# Fitting a minibinder to an archaeal globin-family domain protein

The binder covers a mostly helical surface of its target, an archaeal globin family profile domain-containing protein. Leucine, alanine and methionine make much of this surface hydrophobic, with charged residues nearby.

Target sequence: MGCVSTKKLEFEPADVLHKNWLDYSSKHDTNKEIEPLIPLLNDPKAYTRTHEQILDALYNATLVVLESTPLLDYTQKTRAEYFSYNMCQCDECLKTCGAHINKKGQIRVSKKFFEQTIEQQPPAGLLEIMYSIFHQILHGIFPELDEETVVEKTEKVWETGMAELAKEKLNNN

Starting binder, 66 residues in three helices: MLSEDEQLIILAKAYVLPYVINPDESDDTTYEKMLKVAEAYGIDKKLFDDAFSVLAERFNKVKERR

Predicted starting complex, target first:
């Protein structure tokens, strides 16, 4: 039971996730922001870790961003630490699913979505996966909100989290 | 002209990538990669050093909880 298409609110197909990322990244010019790193990180040999290891690092980085945002309270941030995640390889997930979170807080990232995305433009594809996971986390935190509202909240929570990551005052509190 | 917040967002987004590709990479190696980003955007050295220290501390905590 990898991807459950009957769970309306938690199911996000890969083309929807990609569209959401493209809308975000064009608005914020993300490829330009990371351009100096592209030659250093665009070498296929730099990606010697397994996809599961990369997903683990992506998820951990997502939690760091989530921890830094002022737009979520302590309880909401703590709830996300109890979510689980995995690379999903079921037949349905390989064909149709991108990523989703179920009512038990289990985040599943389709192997097909993961592989196709990191092949697009490394390293920008890694940020897309991270952003898509962050979106699923927000569905888990706010299961009552509709997709359009979660899309808007994802952008705001992500940007404010990124802006606060490097600021001293979060370390002092 | 980029604001301080815009510069910090650039550094934060850029820091994530070396971490994800190799979270066990030394801070010195990561610093050298990030310095190229700071130089490309003309980010003040003091601002960069402070931001890098904070970013490294946050992500090192995640490594320790692993």
């Amino acid at each position: 039971m990898g991807c459950v298409s009957t769970k309306k609110l938690e199911f996000e197909p890969a083309d929807v996730l990609h569209k959401n990322w493209l809308d975000y990244s064009s608005k914020h010019d993300t490829n330009k922001e990371i351009e100096p790193l592209i030659p250093l990180l665009n070498d296929p040999k730099a990606y010697t870790r397994t996809h599961e290891q990369i997903l683990d690092a992506l998820y951990n980085a997502t939690l760091v961003v989530l921890e830094s945002t002022p737009l979520l309270d302590y309880t909401q941030k703590t709830r996300a630490e109890y979510f689980s995640y995995n690379m999903c390889q079921c037949d349905e997930c390989l064909k149709t699913c991108g990523a989703h979170i179920n009512k038990k807080g289990q985040i599943r990232v389709s192997k097909k979505f993961f592989e196709q995305t990191i092949e697009q433009q490394p390293p920008a594809g890694l940020l897309e996966i991270m952003y898509s996971i962050f979106h699923q986390i927000l569905h888990g935190i706010f299961p009552e909100l509709d997709e359009e509202t979660v899309v808007e909240k994802t952008e705001k929570v992500w940007e404010t989290g990124m802006a606060e990551l490097a600021k001293e005052k979060l370390n002092n509190n | 002209m980029l604001s301080e917040d815009e510069q910090l967002i650039i550094l934060a987004k850029a820091y994530v990538l070396p971490y994800v590709i190799n979270p066990d990479e030394s801070d010195d190696t990561t610093y050298e990669k990030m310095l190229k980003v700071a130089e490309a955007y003309g980010i003040d050295k003091k601002l960069f050093d402070d931001a890098f220290s904070v970013l490294a501390e946050r992500f090192n905590k995640v490594k320790e909880r692993r």

Every structure and change in binding described here is predicted, not measured. Each candidate is made from, and compared with, the best design so far, called the reference.

## L to I at position 17, N to D at 22, K to V at 36, V to S at 54

What follows from changing all three helices and a loop?

Result: This candidate is superior by the score and becomes the reference. Binder I17 adds target L37 to its hydrophobic contacts, and V36 rests against target L40, which the lysine only grazed. Binder S54 trades some packing for a hydrogen bond to the backbone of target L165. Any of these may contribute.

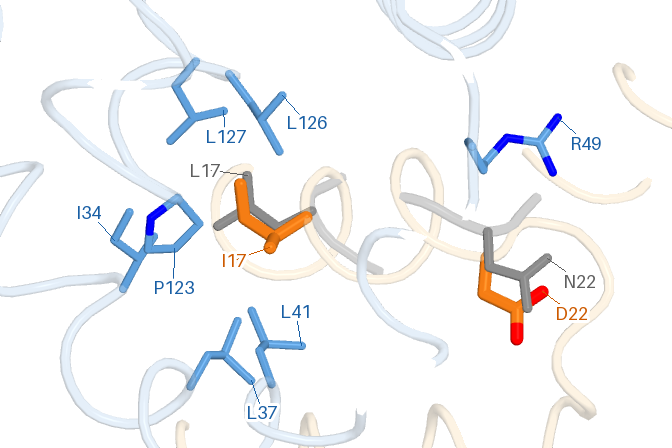
L to I at position 17 and N to D at 22, with old side chains gray, new ones orange, and target residues, including L37 and R49, blue. Only one of the repeated predictions is pictured each time, with dashes for its possible hydrogen bonds; the text counts only contacts that most of the models share.

## E to L at position 4, D to L at 22, L to V at 47

Do mutations away from the main interface matter?

Result: They are expected to reduce affinity greatly. The binder can no longer be placed reliably. The original residues make little or no target contact, so contacts do not explain this.

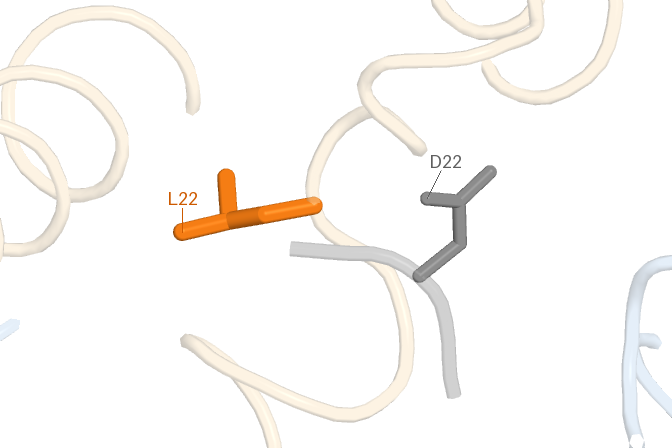
D to L at position 22, overlaid on the reference pose, with no target residue nearby.

## E to I at position 4, Y to M at 19, D to N at 50, F to D at 59

How does a set replacing two aromatic rings fare?

Result: It is far inferior by the score, with no dependable pose. Binder Y19 and F59 both cover target A61, and aspartate probably suits that nonpolar patch poorly.

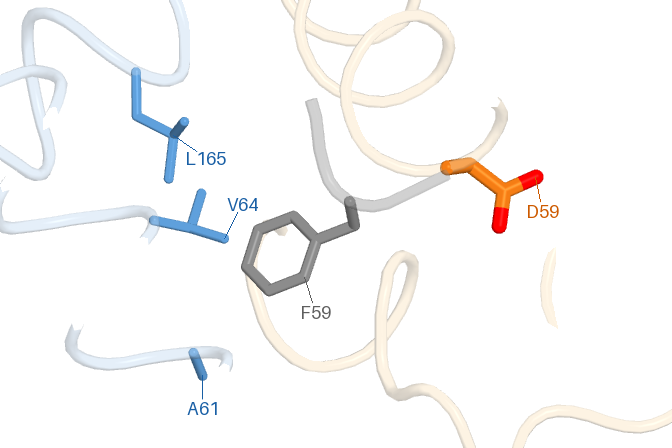
F to D at position 59, overlaid on the reference pose near target A61, V64 and L165.

## I to F at position 10, A to I at 12, V to I at 37

What does extra hydrophobic bulk in helices 1 and 2 do?

Result: A large reduction in affinity is expected, and the placement is uncertain. The original residues already meet target E33, M162 and L37, respectively, so larger ones may crowd the interface.

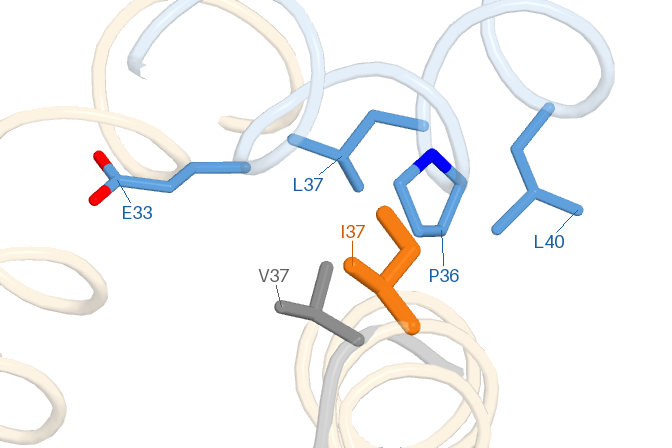
V to I at position 37, overlaid on the reference pose near target L37 and L40.

## I to L at position 17, V to A at 20, R to Y at 58

What if leucine returns alongside two new mutations?

Result: By the score, this is far inferior. No reliable complex emerges. Binder V20 reaches target A57, L58 and L126, and alanine may underfill that site.

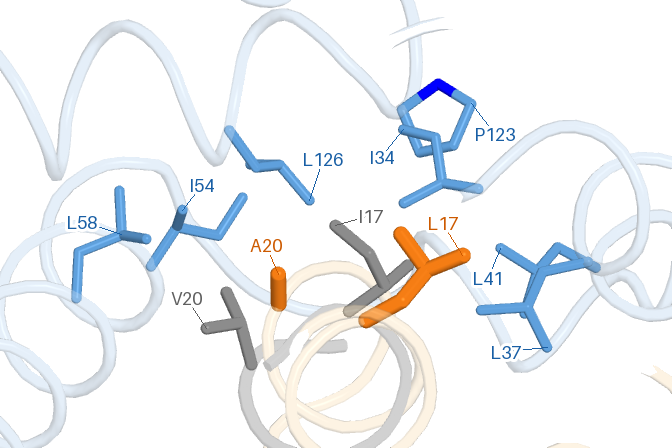
I to L at position 17 and V to A at 20, overlaid on the reference pose near target L58 and L126.

## V to Y at position 16, R to Y at 58, F to Y at 59

How do tyrosines suit helices 1 and 3?

Result: They are expected to reduce affinity sharply, and the pose is unresolved. Binder V16 sits against target L127 and M130, where a large ring may not fit.

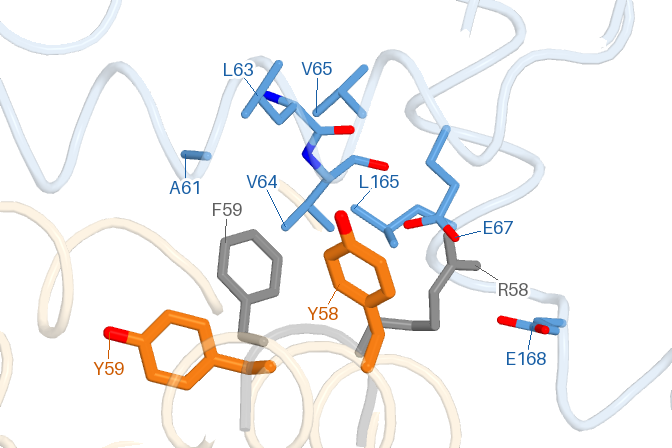
R to Y at position 58 and F to Y at 59, overlaid on the reference pose near target V64 and L165.

## L to K at position 8, V to A at 20, I to E at 21, S to F at 54

What happens when helix 1 gains charges and helix 3 a ring?

Result: The candidate is far inferior by the score and lacks a trustworthy pose. Binder L8 contacts target A166, and binder I21 target L41. Burying charges there is probably costly.

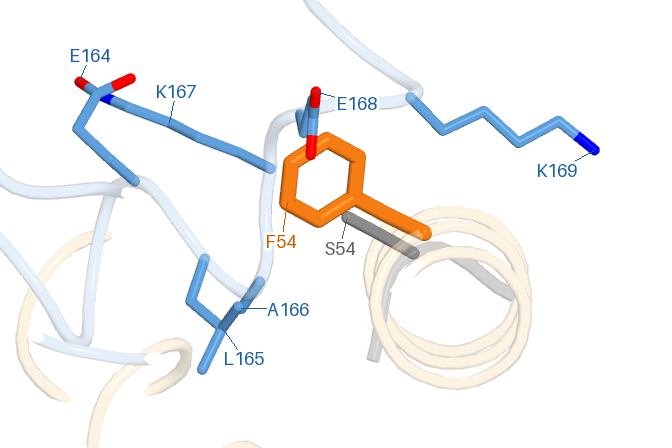
S to F at position 54, overlaid on the reference pose near target L165 and A166.

## I to K at position 9, I to L at 17, A to L at 51

Where do a lysine and two leucines lead?

Result: Affinity is expected to be much reduced. Binder position 9 loses target E159, M162 and A163, position 51 loses target A166, and binder L17 only brushes target L37. Such scattered losses suggest the whole binder shifts.

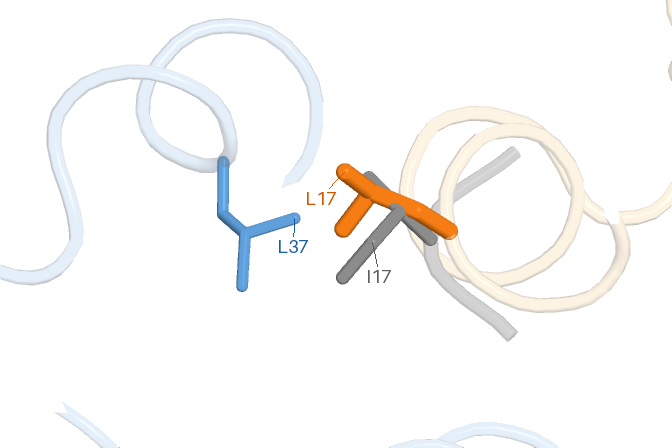
I to L at position 17 near target L37, with the old binder overlaid on the new pose.

## L to F at position 8, Y to L at 19, R to Y at 58

What comes of redistributing the aromatic rings?

Result: This set is far inferior by the score, with no convincing placement. Binder Y19 lies across target A57 and A61, which leucine may cover less well, although either new ring could also interfere.

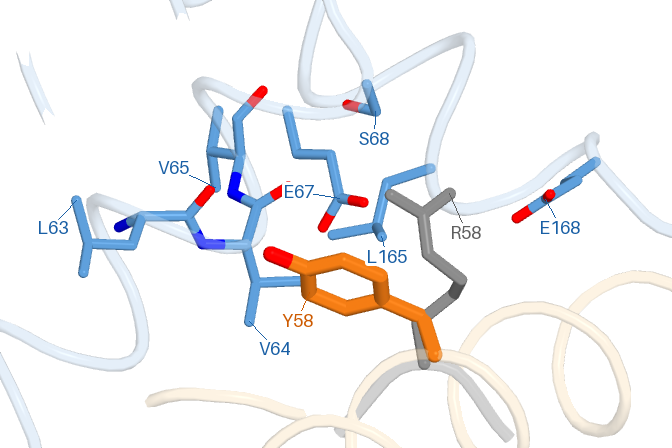
R to Y at position 58, overlaid on the reference pose near target V64 and L165.

## V to P at position 36, D to S at 50, S to V at 54, V to R at 62

How does proline in helix 2 combine with a reworked helix 3?

Result: The candidate is about level by the score, so the reference stays. Binder R62 gains salt bridges to target E67 and E81, while binder position 54 loses its hydrogen bond and position 36 leaves target L40. Gains and losses may cancel.

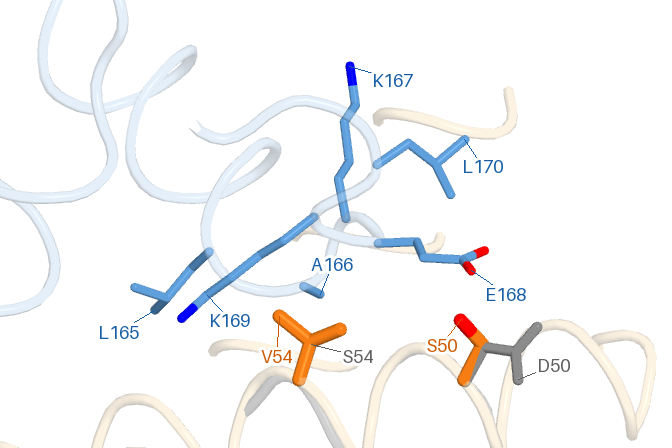
S to V at position 54 and D to S at 50, near target A166 and E168.

## A to T at position 14, V to I at 20, V to F at 62

What do larger side chains in helices 1 and 3 do?

Result: They are expected to enhance affinity, and this candidate becomes the reference. Binder T14 settles against target I34 and L37, which alanine only skimmed. Binder I20 keeps valine's contacts and adds a backbone hydrogen bond to target R49, while F62 extends to target L63. Fuller packing plausibly helps, though no mutation is isolated.

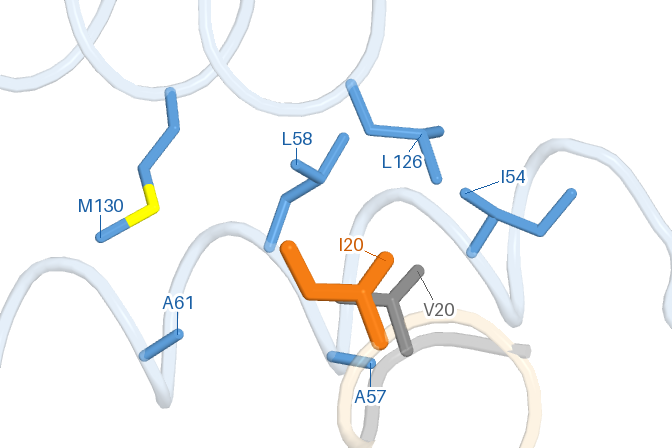
V to I at position 20, near target A57, L58 and L126.

## A to I at position 12, I to Y at 20, S to K at 54, R to N at 65

What if position 20 grows again in this company?

Result: The score rates the candidate far inferior, and its pose is uncertain. Tyrosine may overfill the site by target L58, and asparagine cannot keep binder R65's salt bridge to target E67.

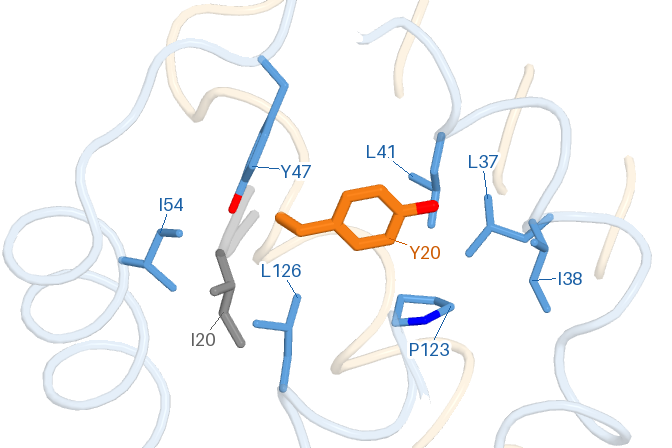
I to Y at position 20, overlaid on the reference pose near target L41 and L126.

## L to Y at position 8, I to M at 20, D to S at 22, F to L at 62

Does side-chain shape matter at these positions?

Result: A steep reduction in affinity is expected, with no reliable pose. Flexible methionine may fit target L58 and L126 less snugly than isoleucine, and leucine offers target L63 less surface than phenylalanine.

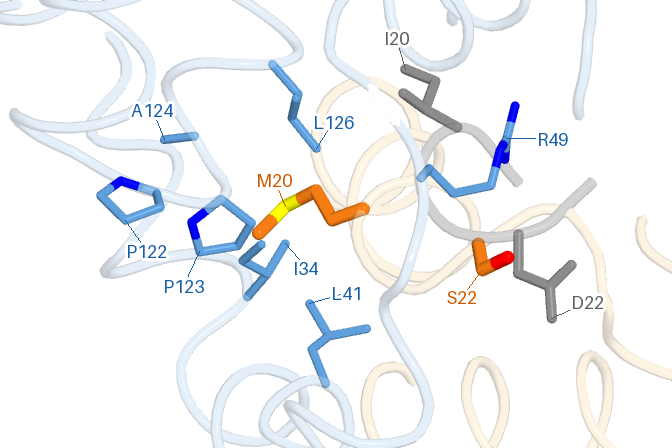
I to M at position 20 and D to S at 22, overlaid on the reference pose near target R49 and L126.

## D to Q at position 5, I to K at 9, I to K at 10, R to A at 66

How does a more positive helix 1 fare?

Result: The candidate is far inferior by the score and cannot be placed with confidence. The mutations remove salt-bridge partners for target K167 and E81, and binder K9 probably suits target M162 poorly.

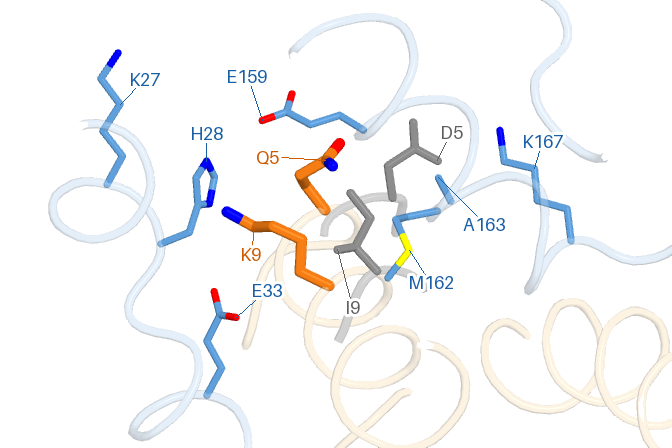
I to K at position 9 and D to Q at 5, overlaid on the reference pose near target M162 and K167.

## A to I at position 40, E to M at 57, R to E at 66

What about two hydrophobic substitutions and a terminal charge reversal?

Result: These are expected to reduce affinity. Binder I40 meets target P36 more fully, but binder position 66 exchanges its salt bridge with target E81 for a hydrogen bond to target N60, possibly a poor trade.

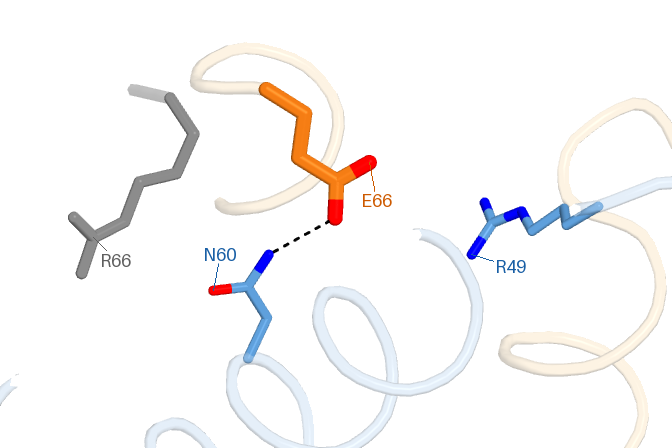
R to E at position 66 near target R49 and N60, with the old binder overlaid on the new pose.

## I to A at position 20, S to F at 54, R to V at 65

What if position 54 grows while the others shrink?

Result: This is inferior by the score. Binder A20 retains only target L58, F54 loses serine's hydrogen bonds, and V65 loses the salt bridge to target E67. The ring's added packing apparently does not compensate.

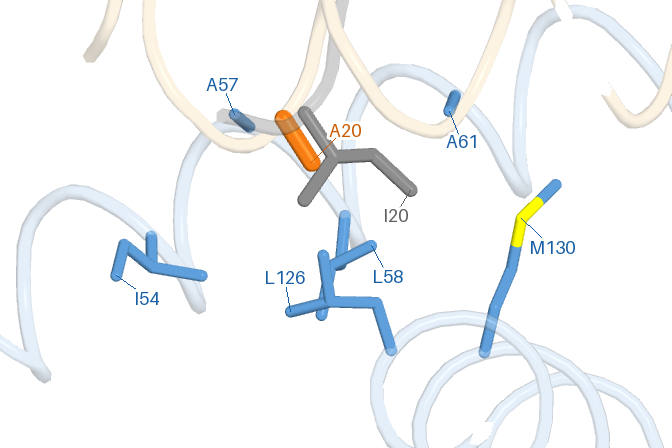
I to A at position 20, near target A57, L58 and L126.

## I to M at position 9, A to S at 12, K to Y at 33, K to R at 61

How does this mixture across all three helices perform?

Result: It is expected to reduce affinity greatly, leaving the pose in doubt. Binder A12 nestles against target M162 and L165, where serine's hydroxyl may lack a partner.

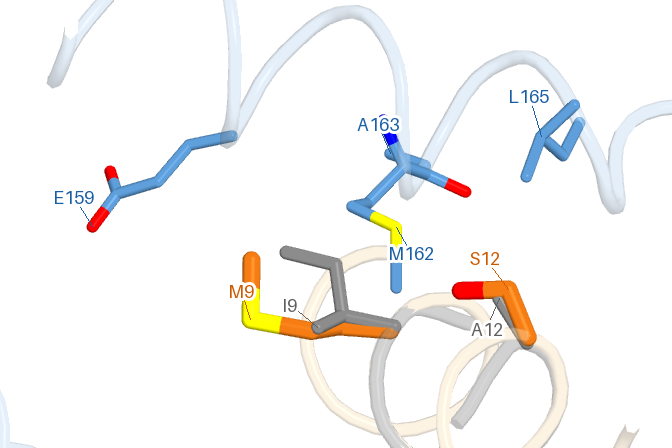
I to M at position 9 and A to S at 12, overlaid on the reference pose near target M162 and L165.

## I to K at position 17, D to E at 50, F to D at 59

What do charged replacements in helices 1 and 3 bring?

Result: The candidate is far inferior by the score, without a credible pose. Binder I17 contacts target P123 and L127, and binder F59 target A61, V64 and L165. Both nonpolar patches probably disfavor charge.

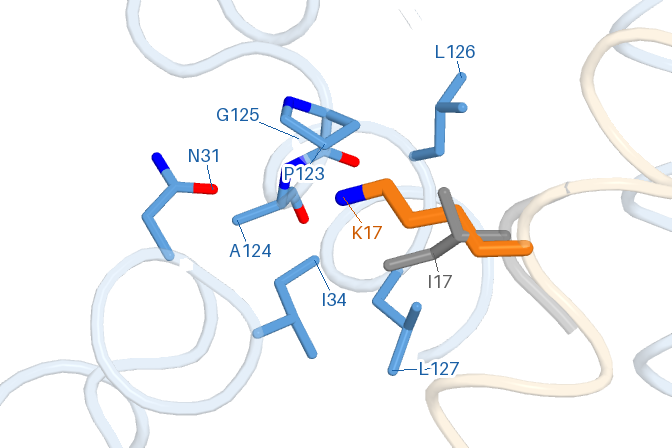
I to K at position 17, overlaid on the reference pose near target P123 and L127.

## What this target wants from a binder

The overall best design, far superior to the start by the score, carries T14, I17, I20, D22, V36, S54 and F62.

Final sequence: MLSEDEQLIILAKTYVIPYIIDPDESDDTTYEKMLVVAEAYGIDKKLFDDAFSSLAERFNKFKERR

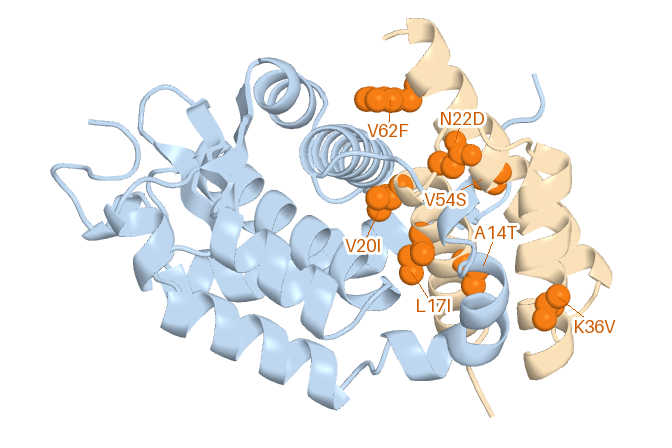
The final complex, with the target pale blue, the binder pale orange, and side chains that differ from the start as orange spheres.

Because the mutations come in groups, preferences at single positions are inferences. In binder helix 1, the predictions favor aliphatic residues at 8, 9, 17, 20 and 21, compact ones at 12, 14 and 16, and a ring at 19. In helix 2, they favor valines at 36 and 37, facing target L40 and L37.

In helix 3, they favor phenylalanines at 59 and 62 around target V64. Binder S54 bonds to the target backbone, though valine appears there in a comparable candidate. Near the binder's ends, D5, R65 and R66 pair with target K167, E67 and E81.

The predictions disfavor sets that put charge at binder positions 8, 9, 17, 21 or 59, enlarge 12 or 16, put tyrosine at 58, remove the terminal salt bridges, or give position 20 alanine, methionine or tyrosine.